# Design review: a minibinder against a bacterial DNA repair methyltransferase

The target was methylated-DNA--protein-cysteine methyltransferase from Pseudomonadota, possibly a single domain of the protein.

Target sequence: MNQGYWDRFETALGTVSVAVDDRGRVTRVSFGVTTAAGGRAAQRCRPVCDQLREYFAGTRTSFDLVLDPSGTPFQQRVWRALADIPYGTVCGYGDLARRIGNSGAARAVGQANGANPLPIIIPCHRVIAANGSIGGYSSGLRIKRQLLALERIELAA

Starting binder, 66 residues: MIRRRFDTEAEARATVREFGFEDVRFVRDGPTPVVEWDMEDARRGYFDPPEGLSRRLRANRRLFRR

A model of the two together, with the target as the first chain:
């Protein structure tokens, strides 16, 4: 990949870092400080940071950004299906596997979900276990609960 | 069971229609409208969306293009 450009901003959930490529396509979102070789570039990252700030403020429920997450064809298929999960709802790992045409692949779907390089924008936090419990999250369950709570979702289990 | 809080009852009812949820319950937590449902009901809004949600899905698919 070409050099990337990064920025960060503070949220109630902590620092969020983003990266874009030289065409402005979003290549990374992470919790914590993460940099990219092209340097910190607020203007290049402004569209993705502005939309994420609006999401954290509760005023944005979908994103209008061009994404370029790196991954295998299977990961890409999972991530595209994740992007279809609407704000303020959830689905199960098995449901997602069925959506991508491989109903027996719930474990592999969970692994691809956890490898999502663009959390929030690609809403991996909206996938939960079939029994209604929260399931796993690569950035920790506290952050997953907080993202769901921001979307006003509450799980009984 | 899954719960979602809304600002108004009109918003809650519009959302349920948009997502095509079945067997949801409209309740209140004091003045706050709440919709409750089980995981089975949420899957319809994801896999068999009403026309409004279909427009959102098309917009989201464009996120990966260019």
């Amino acid at each position: 990949m070409n050099q990337g450009y990064w920025d960060r901003f503070e949220t109630a959930l902590g620092t969020v870092s983003v990266a874009v490529d030289d065409r402005g396509r979003v290549t990374r979102v992470s919790f914590g400080v993460t940099t990219a070789a092209g340097g910190r570039a607020a203007q290049r990252c402004r569209p993705v940071c502005d939309q994420l700030r609006e999401y954290f403020a509760g005023t944005r429920t979908s994103f209008d950004l061009v994404l370029d997450p790196s991954g295998t064809p299977f990961q890409q298929r999972v991530w595209r299906a994740l992007a279809d999960i609407p704000y303020g709802t959830v689905c199960g790992y098995g449901d997602l596997a069925r959506r991508i045409g491989n109903s027996g692949a719930a474990r592999a779907v969970g692994q691809a979900n956890g490898a999502n390089p663009l959390p929030i924008i690609i809403p991996c936090h909206r996938v939960i276990a079939a029994n209604g419990s929260i399931g796993g999250y690569s950035s920790g369950l506290r952050i997953k609960r907080q993202l769901l709570a921001l979307e006003r979702i509450e799980l009984a289990a | 069971m899954i719960r979602r809080r809304f600002d108004t009852e009109a918003e809650a009812r519009a959302t349920v229609r948009e997502f095509g949820f079945e067997d949801v319950r409209f309740v209140r937590d004091g003045p706050t409208p709440v919709v409750e449902w089980d995981m089975e009901d949420a899957r319809r809004g994801y896999f068999d969306p009403p026309e409004g949600l279909s427009r959102r899905l098309r917009a989201n698919r464009r996120l990966f293009r260019r």

The site on the target included a strand at I153–A156, loops at F63–P69 and I85–G92, and helical surface around R80 and D95–R99. All structures were computed, and every effect reflects a prediction model's assessment of the interface rather than a measurement. Below, residues belong to the binder unless identified as the target's.

## 1. I2H

I2H was strongly disfavored by the calculation relative to the starting design. I2, in the first strand, had rested against target V90, I153 and L155. The mutant could not be placed reliably, possibly because polar histidine suited this hydrophobic patch poorly.

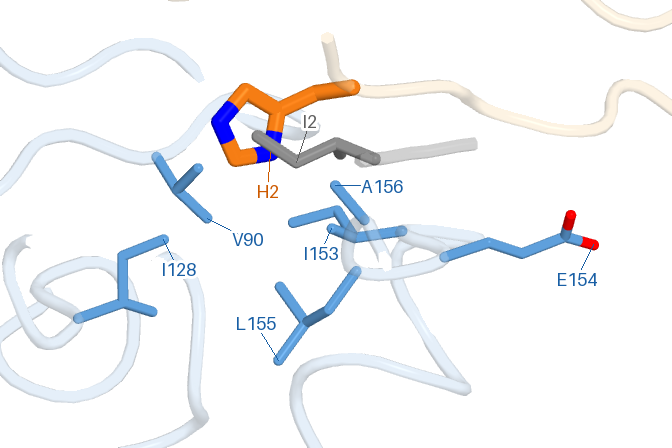
I2H near target V90, I153 and L155, with the old side chain gray, the new one orange and target residues blue. Each close-up shows one of several predicted models, with close polar atoms joined by dashes; the text counts only contacts that most of the models share.

## 2. R5K

The predicted effect of R5K was neutral, and the swap was not kept. Lysine preserved this strand position's backbone hydrogen bond with target R152 and salt bridge with target E154, suggesting that either positive side chain could serve.

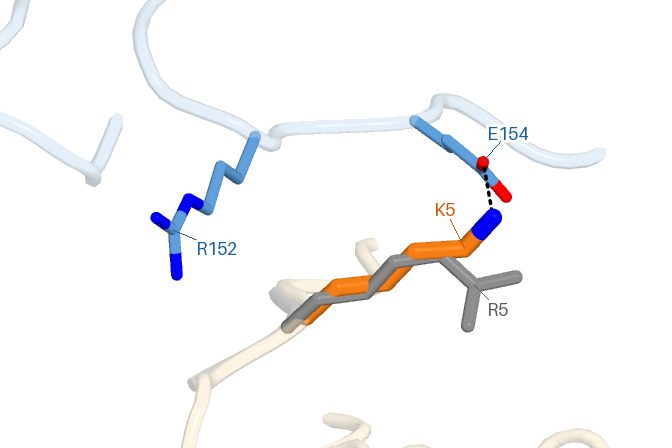
R5K beside target R152 and E154.

## 3. R4Q

R4Q had a strongly negative predicted effect. R4 had hydrogen-bonded to the backbone of target Y87 and G88 and lain against target R152 and I153. No dependable complex emerged; shorter, uncharged glutamine may have been unable to reach those backbone groups.

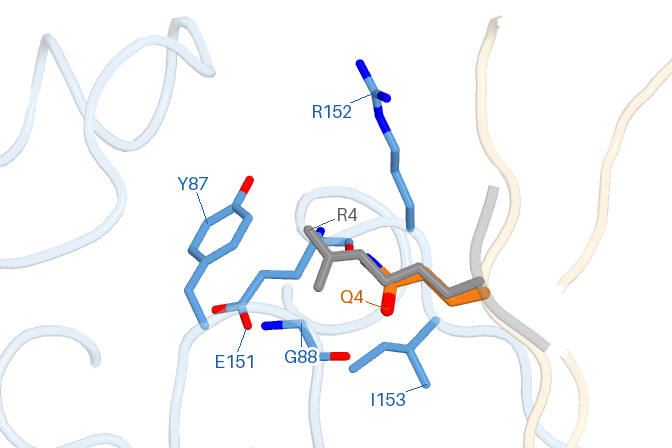
R4Q with target Y87, G88, R152 and I153.

## 4. L53Q

The calculation was indifferent to L53Q, which was not adopted. L53, in the third helix, had touched target P86, whereas glutamine found no lasting partner. That small hydrophobic contact appeared dispensable.

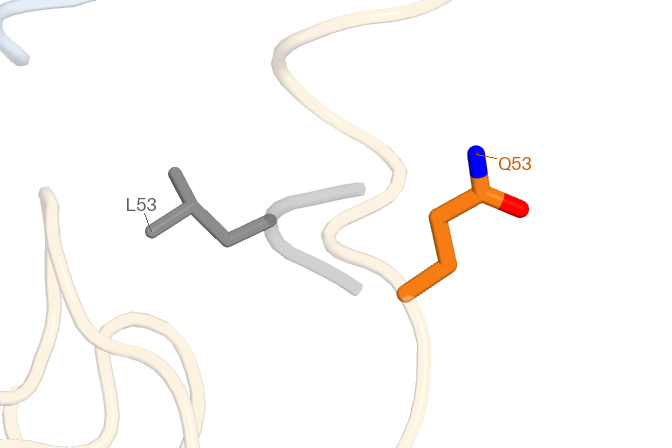
L53Q, with the old binder laid onto the new pose and no target residue close enough to draw.

## 5. I2H/F6W

I2H/F6W was strongly disfavored. I2 had occupied a hydrophobic patch, while F6 had only grazed target R152, and the mutant's placement was uncertain. I2H alone had fared similarly, so F6W evidently offered no rescue, though its own effect remained unknown.

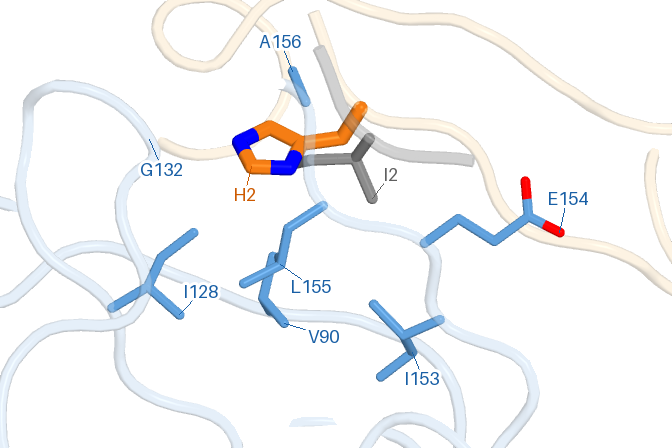
The I2H swap of I2H/F6W, near target V90, I153 and L155.

## 6. Y46L/L57H

For Y46L/L57H, the predicted effect was negative. Y46, in the second helix, had hydrogen-bonded to the backbone of target A81 and contacted target D84, I85 and C91; L57 had also met target D84. Losing the tyrosine's ring and hydroxyl was a plausible cause, but the mutant gave no reliable structure and neither swap was tested alone.

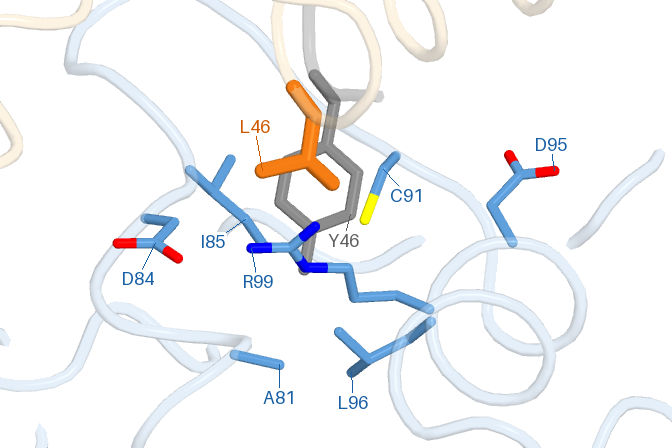
Y46L among target A81, D84, I85 and C91.

## 7. F21H/Y46R

The calculation disfavored F21H/Y46R. Loop residue F21 had leaned on target T89, and Y46 had reached the backbone of target A81. The new contacts could not be established. Arginine may have been repelled by nearby target R99, although F21H could also have contributed.

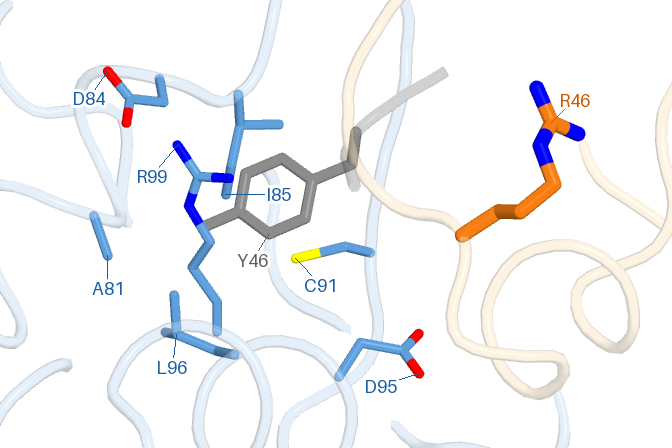
Y46R laid onto the earlier design's pose, near target A81, D84 and R99.

## 8. I2L

I2L was strongly disfavored by the calculation. No trustworthy arrangement replaced isoleucine's contacts with target V90, I153 and L155. Since leucine is similarly hydrophobic, the position probably depended on isoleucine's β-branched shape, which suits strands and which histidine also lacks.

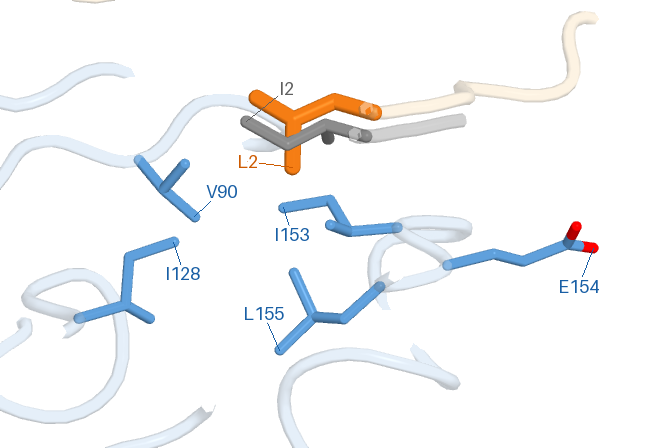
I2L beside target V90, I153 and L155.

## 9. L63Q

L63Q had a positive predicted effect and became the running best. At the end of the third helix, leucine had contacted target L65 and L67, pairing backbones with the latter. Glutamine kept these interactions and added hydrogen bonds to the backbone of target F63, D64 and L65. Its amide probably satisfied exposed polar groups on that loop, outweighing a few contacts lost by I2 and R4.

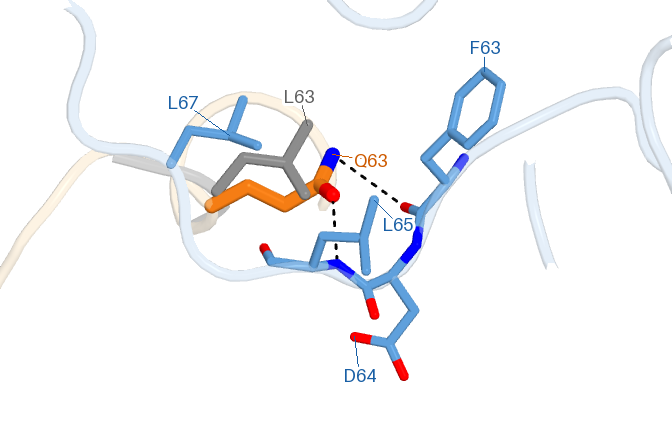
L63Q against target F63, D64, L65 and L67.

## 10. W37F

W37F left the prediction essentially unchanged and was not retained. W37, in the third strand, had rested on target T89, while the smaller phenylalanine only brushed target G88 and T89. The larger ring seemed unnecessary.

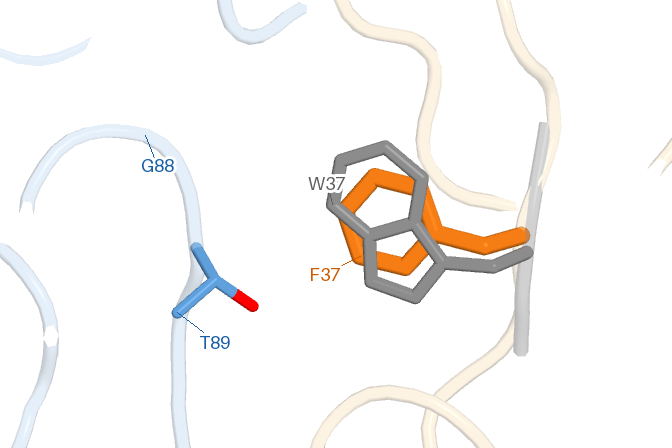
W37F near target G88 and T89.

## 11. Q63W

Q63W was disfavored relative to the running best. It removed the amide that had bonded to the backbone of target F63–L65, and the complex became uncertain. Bulky tryptophan presumably could not reproduce that polar fit.

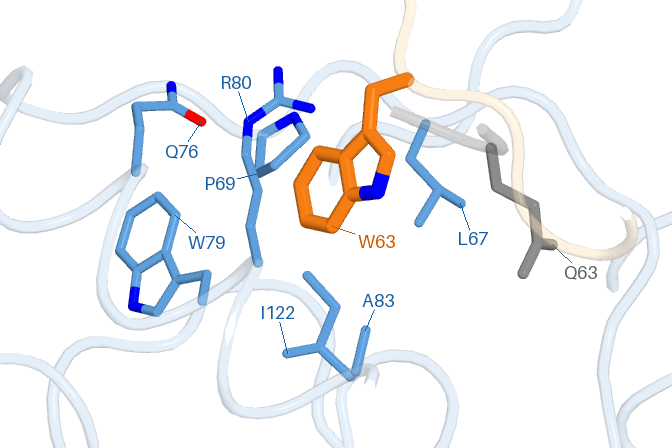
Q63W with target L67, P69, W79 and R80.

## 12. F47L/R65A

The calculation favored F47L/R65A, and both swaps joined the running best. In the second helix, L47 kept phenylalanine's contacts with target R98 and R99 but not with target D95. Loop residue R65 had only skimmed the surface, whereas A65 met target R25 and D68 and formed a backbone hydrogen bond with target L67. A smaller side chain may have let the backbones approach, but neither swap could be credited separately.

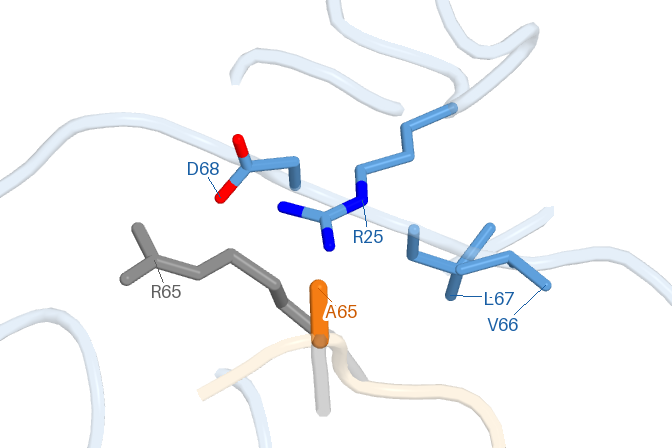
R65A beside target R25, V66, L67 and D68.

## 13. N60Y

N60Y was neutral in the calculation and was not carried forward. By this stage, N60 in the third helix made only marginal contact with target A83. Tyrosine found no consistent partner, so its extra bulk apparently added nothing.

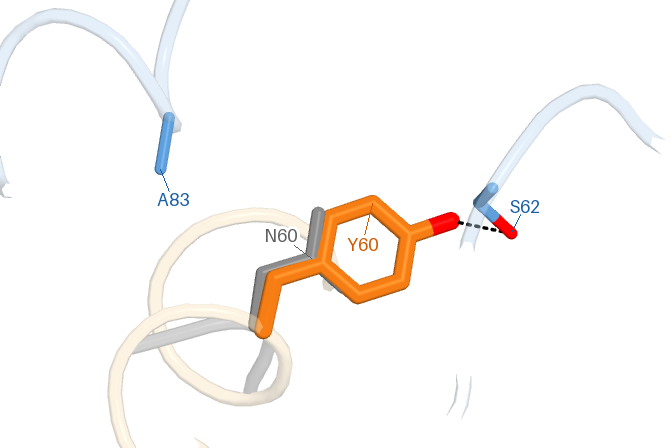
N60Y near target S62 and A83.

## 14. Y46Q

The predicted effect of Y46Q was strongly negative. Tyrosine had sat among target D84, I85, C91, D95, L96 and R99 while bonding to the backbone of target A81. Glutamine touched only target P86 and C91 and bonded to the backbone of target V90. The new hydrogen bond apparently could not replace the ring's broad packing and reach.

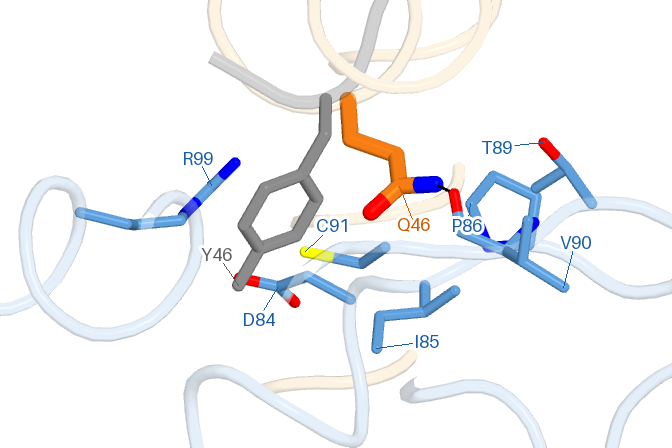
Y46Q among target I85, P86, V90 and C91.

## 15. R43I/L47P

R43I/L47P was strongly disfavored. R43 had formed a salt bridge with target D95, and L47 had lain against target R98 and R99. The mutant had no reliable placement. Proline may have distorted the second helix, but its effect was not separated from that of R43I.

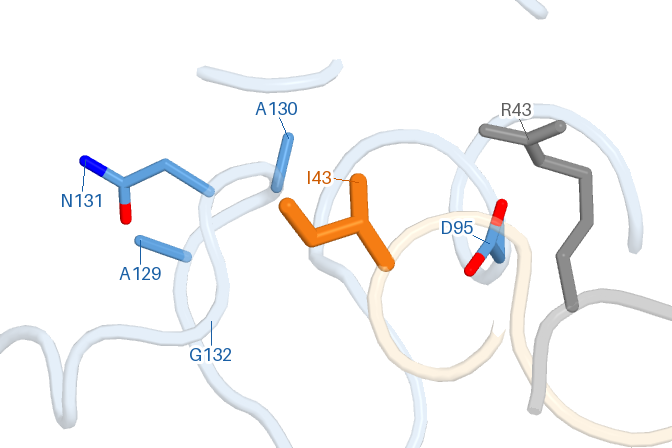
R43I laid onto the earlier design's pose, near target D95 and A129–G132.

## 16. F64Y

F64Y had a negative predicted effect. Loop residue F64 had nestled among target L67, P69, W79, R80, A83 and I122. Tyrosine gained a hydrogen bond to the backbone of target W79 but lost packing against target W79 and A83, and neighboring Q63 lost its bond to target L65. The hydroxyl may have displaced the ring within a largely nonpolar pocket.

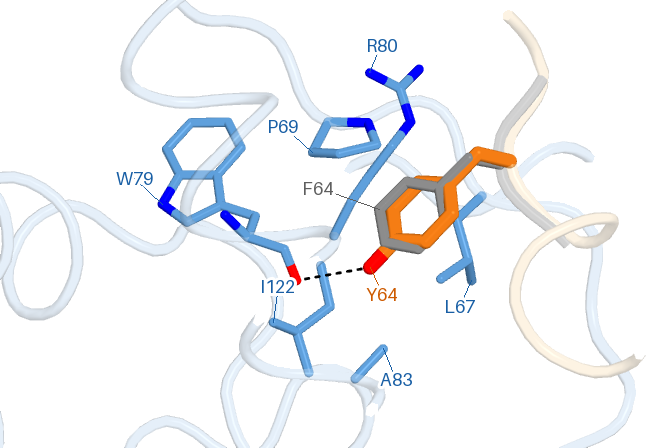
F64Y among target L67, P69, W79, A83 and I122.

## 17. R43T

R43T was neither favored nor disfavored, so R43 stayed. Threonine remained against target D95 and exchanged the salt bridge for a hydrogen bond, suggesting that positive charge was not required here.

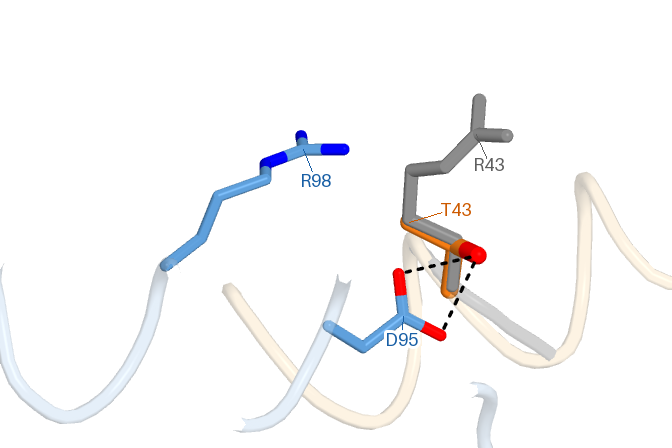
R43T beside target D95 and R98.

## 18. R61Q

R61Q was favored by the calculation and was kept. In the third helix, arginine had formed a salt bridge with target D84 but also sat near positively charged target R99. Glutamine hydrogen-bonded to target D84 and the backbone of target R80, probably relieving repulsion while preserving a polar attachment.

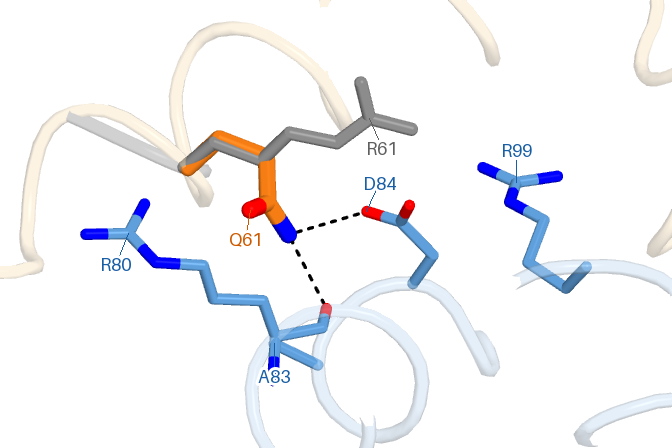
R61Q with target R80, A83, D84 and R99.

## What the predictions favored

The overall best design carried F47L/R61Q/L63Q/R65A. It was strongly favored over the start, and its interface was predicted with confidence.

Final sequence: MIRRRFDTEAEARATVREFGFEDVRFVRDGPTPVVEWDMEDARRGYLDPPEGLSRRLRANQRQFAR

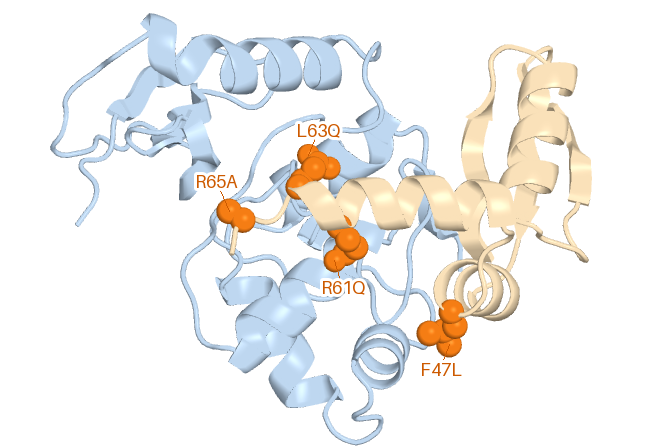
The final complex, with the target pale blue, the binder pale orange and the side chains changed from the start as orange spheres.

The predictions favored a first strand paired with target R152–A156, with isoleucine at position 2 and arginine at position 4. In the second helix, they favored Y46, whose ring packed broadly and whose hydroxyl could reach the backbone of target A81. Near the binder's C-terminus, they favored neutral amides at 61 and 63 to bond with the target's backbone, and a nonpolar phenyl ring at 64. L47 and A65 were supported only as a pair.

Positions 5, 37, 43, 53 and 60 each tolerated the single swap tried there, without gain. The calculations argued against replacing I2, even with leucine, shortening R4 or removing the ring of Y46. They also discouraged tryptophan at 63, a hydroxyl at 64 and, less directly, proline in the second helix or positive charge close to target R99.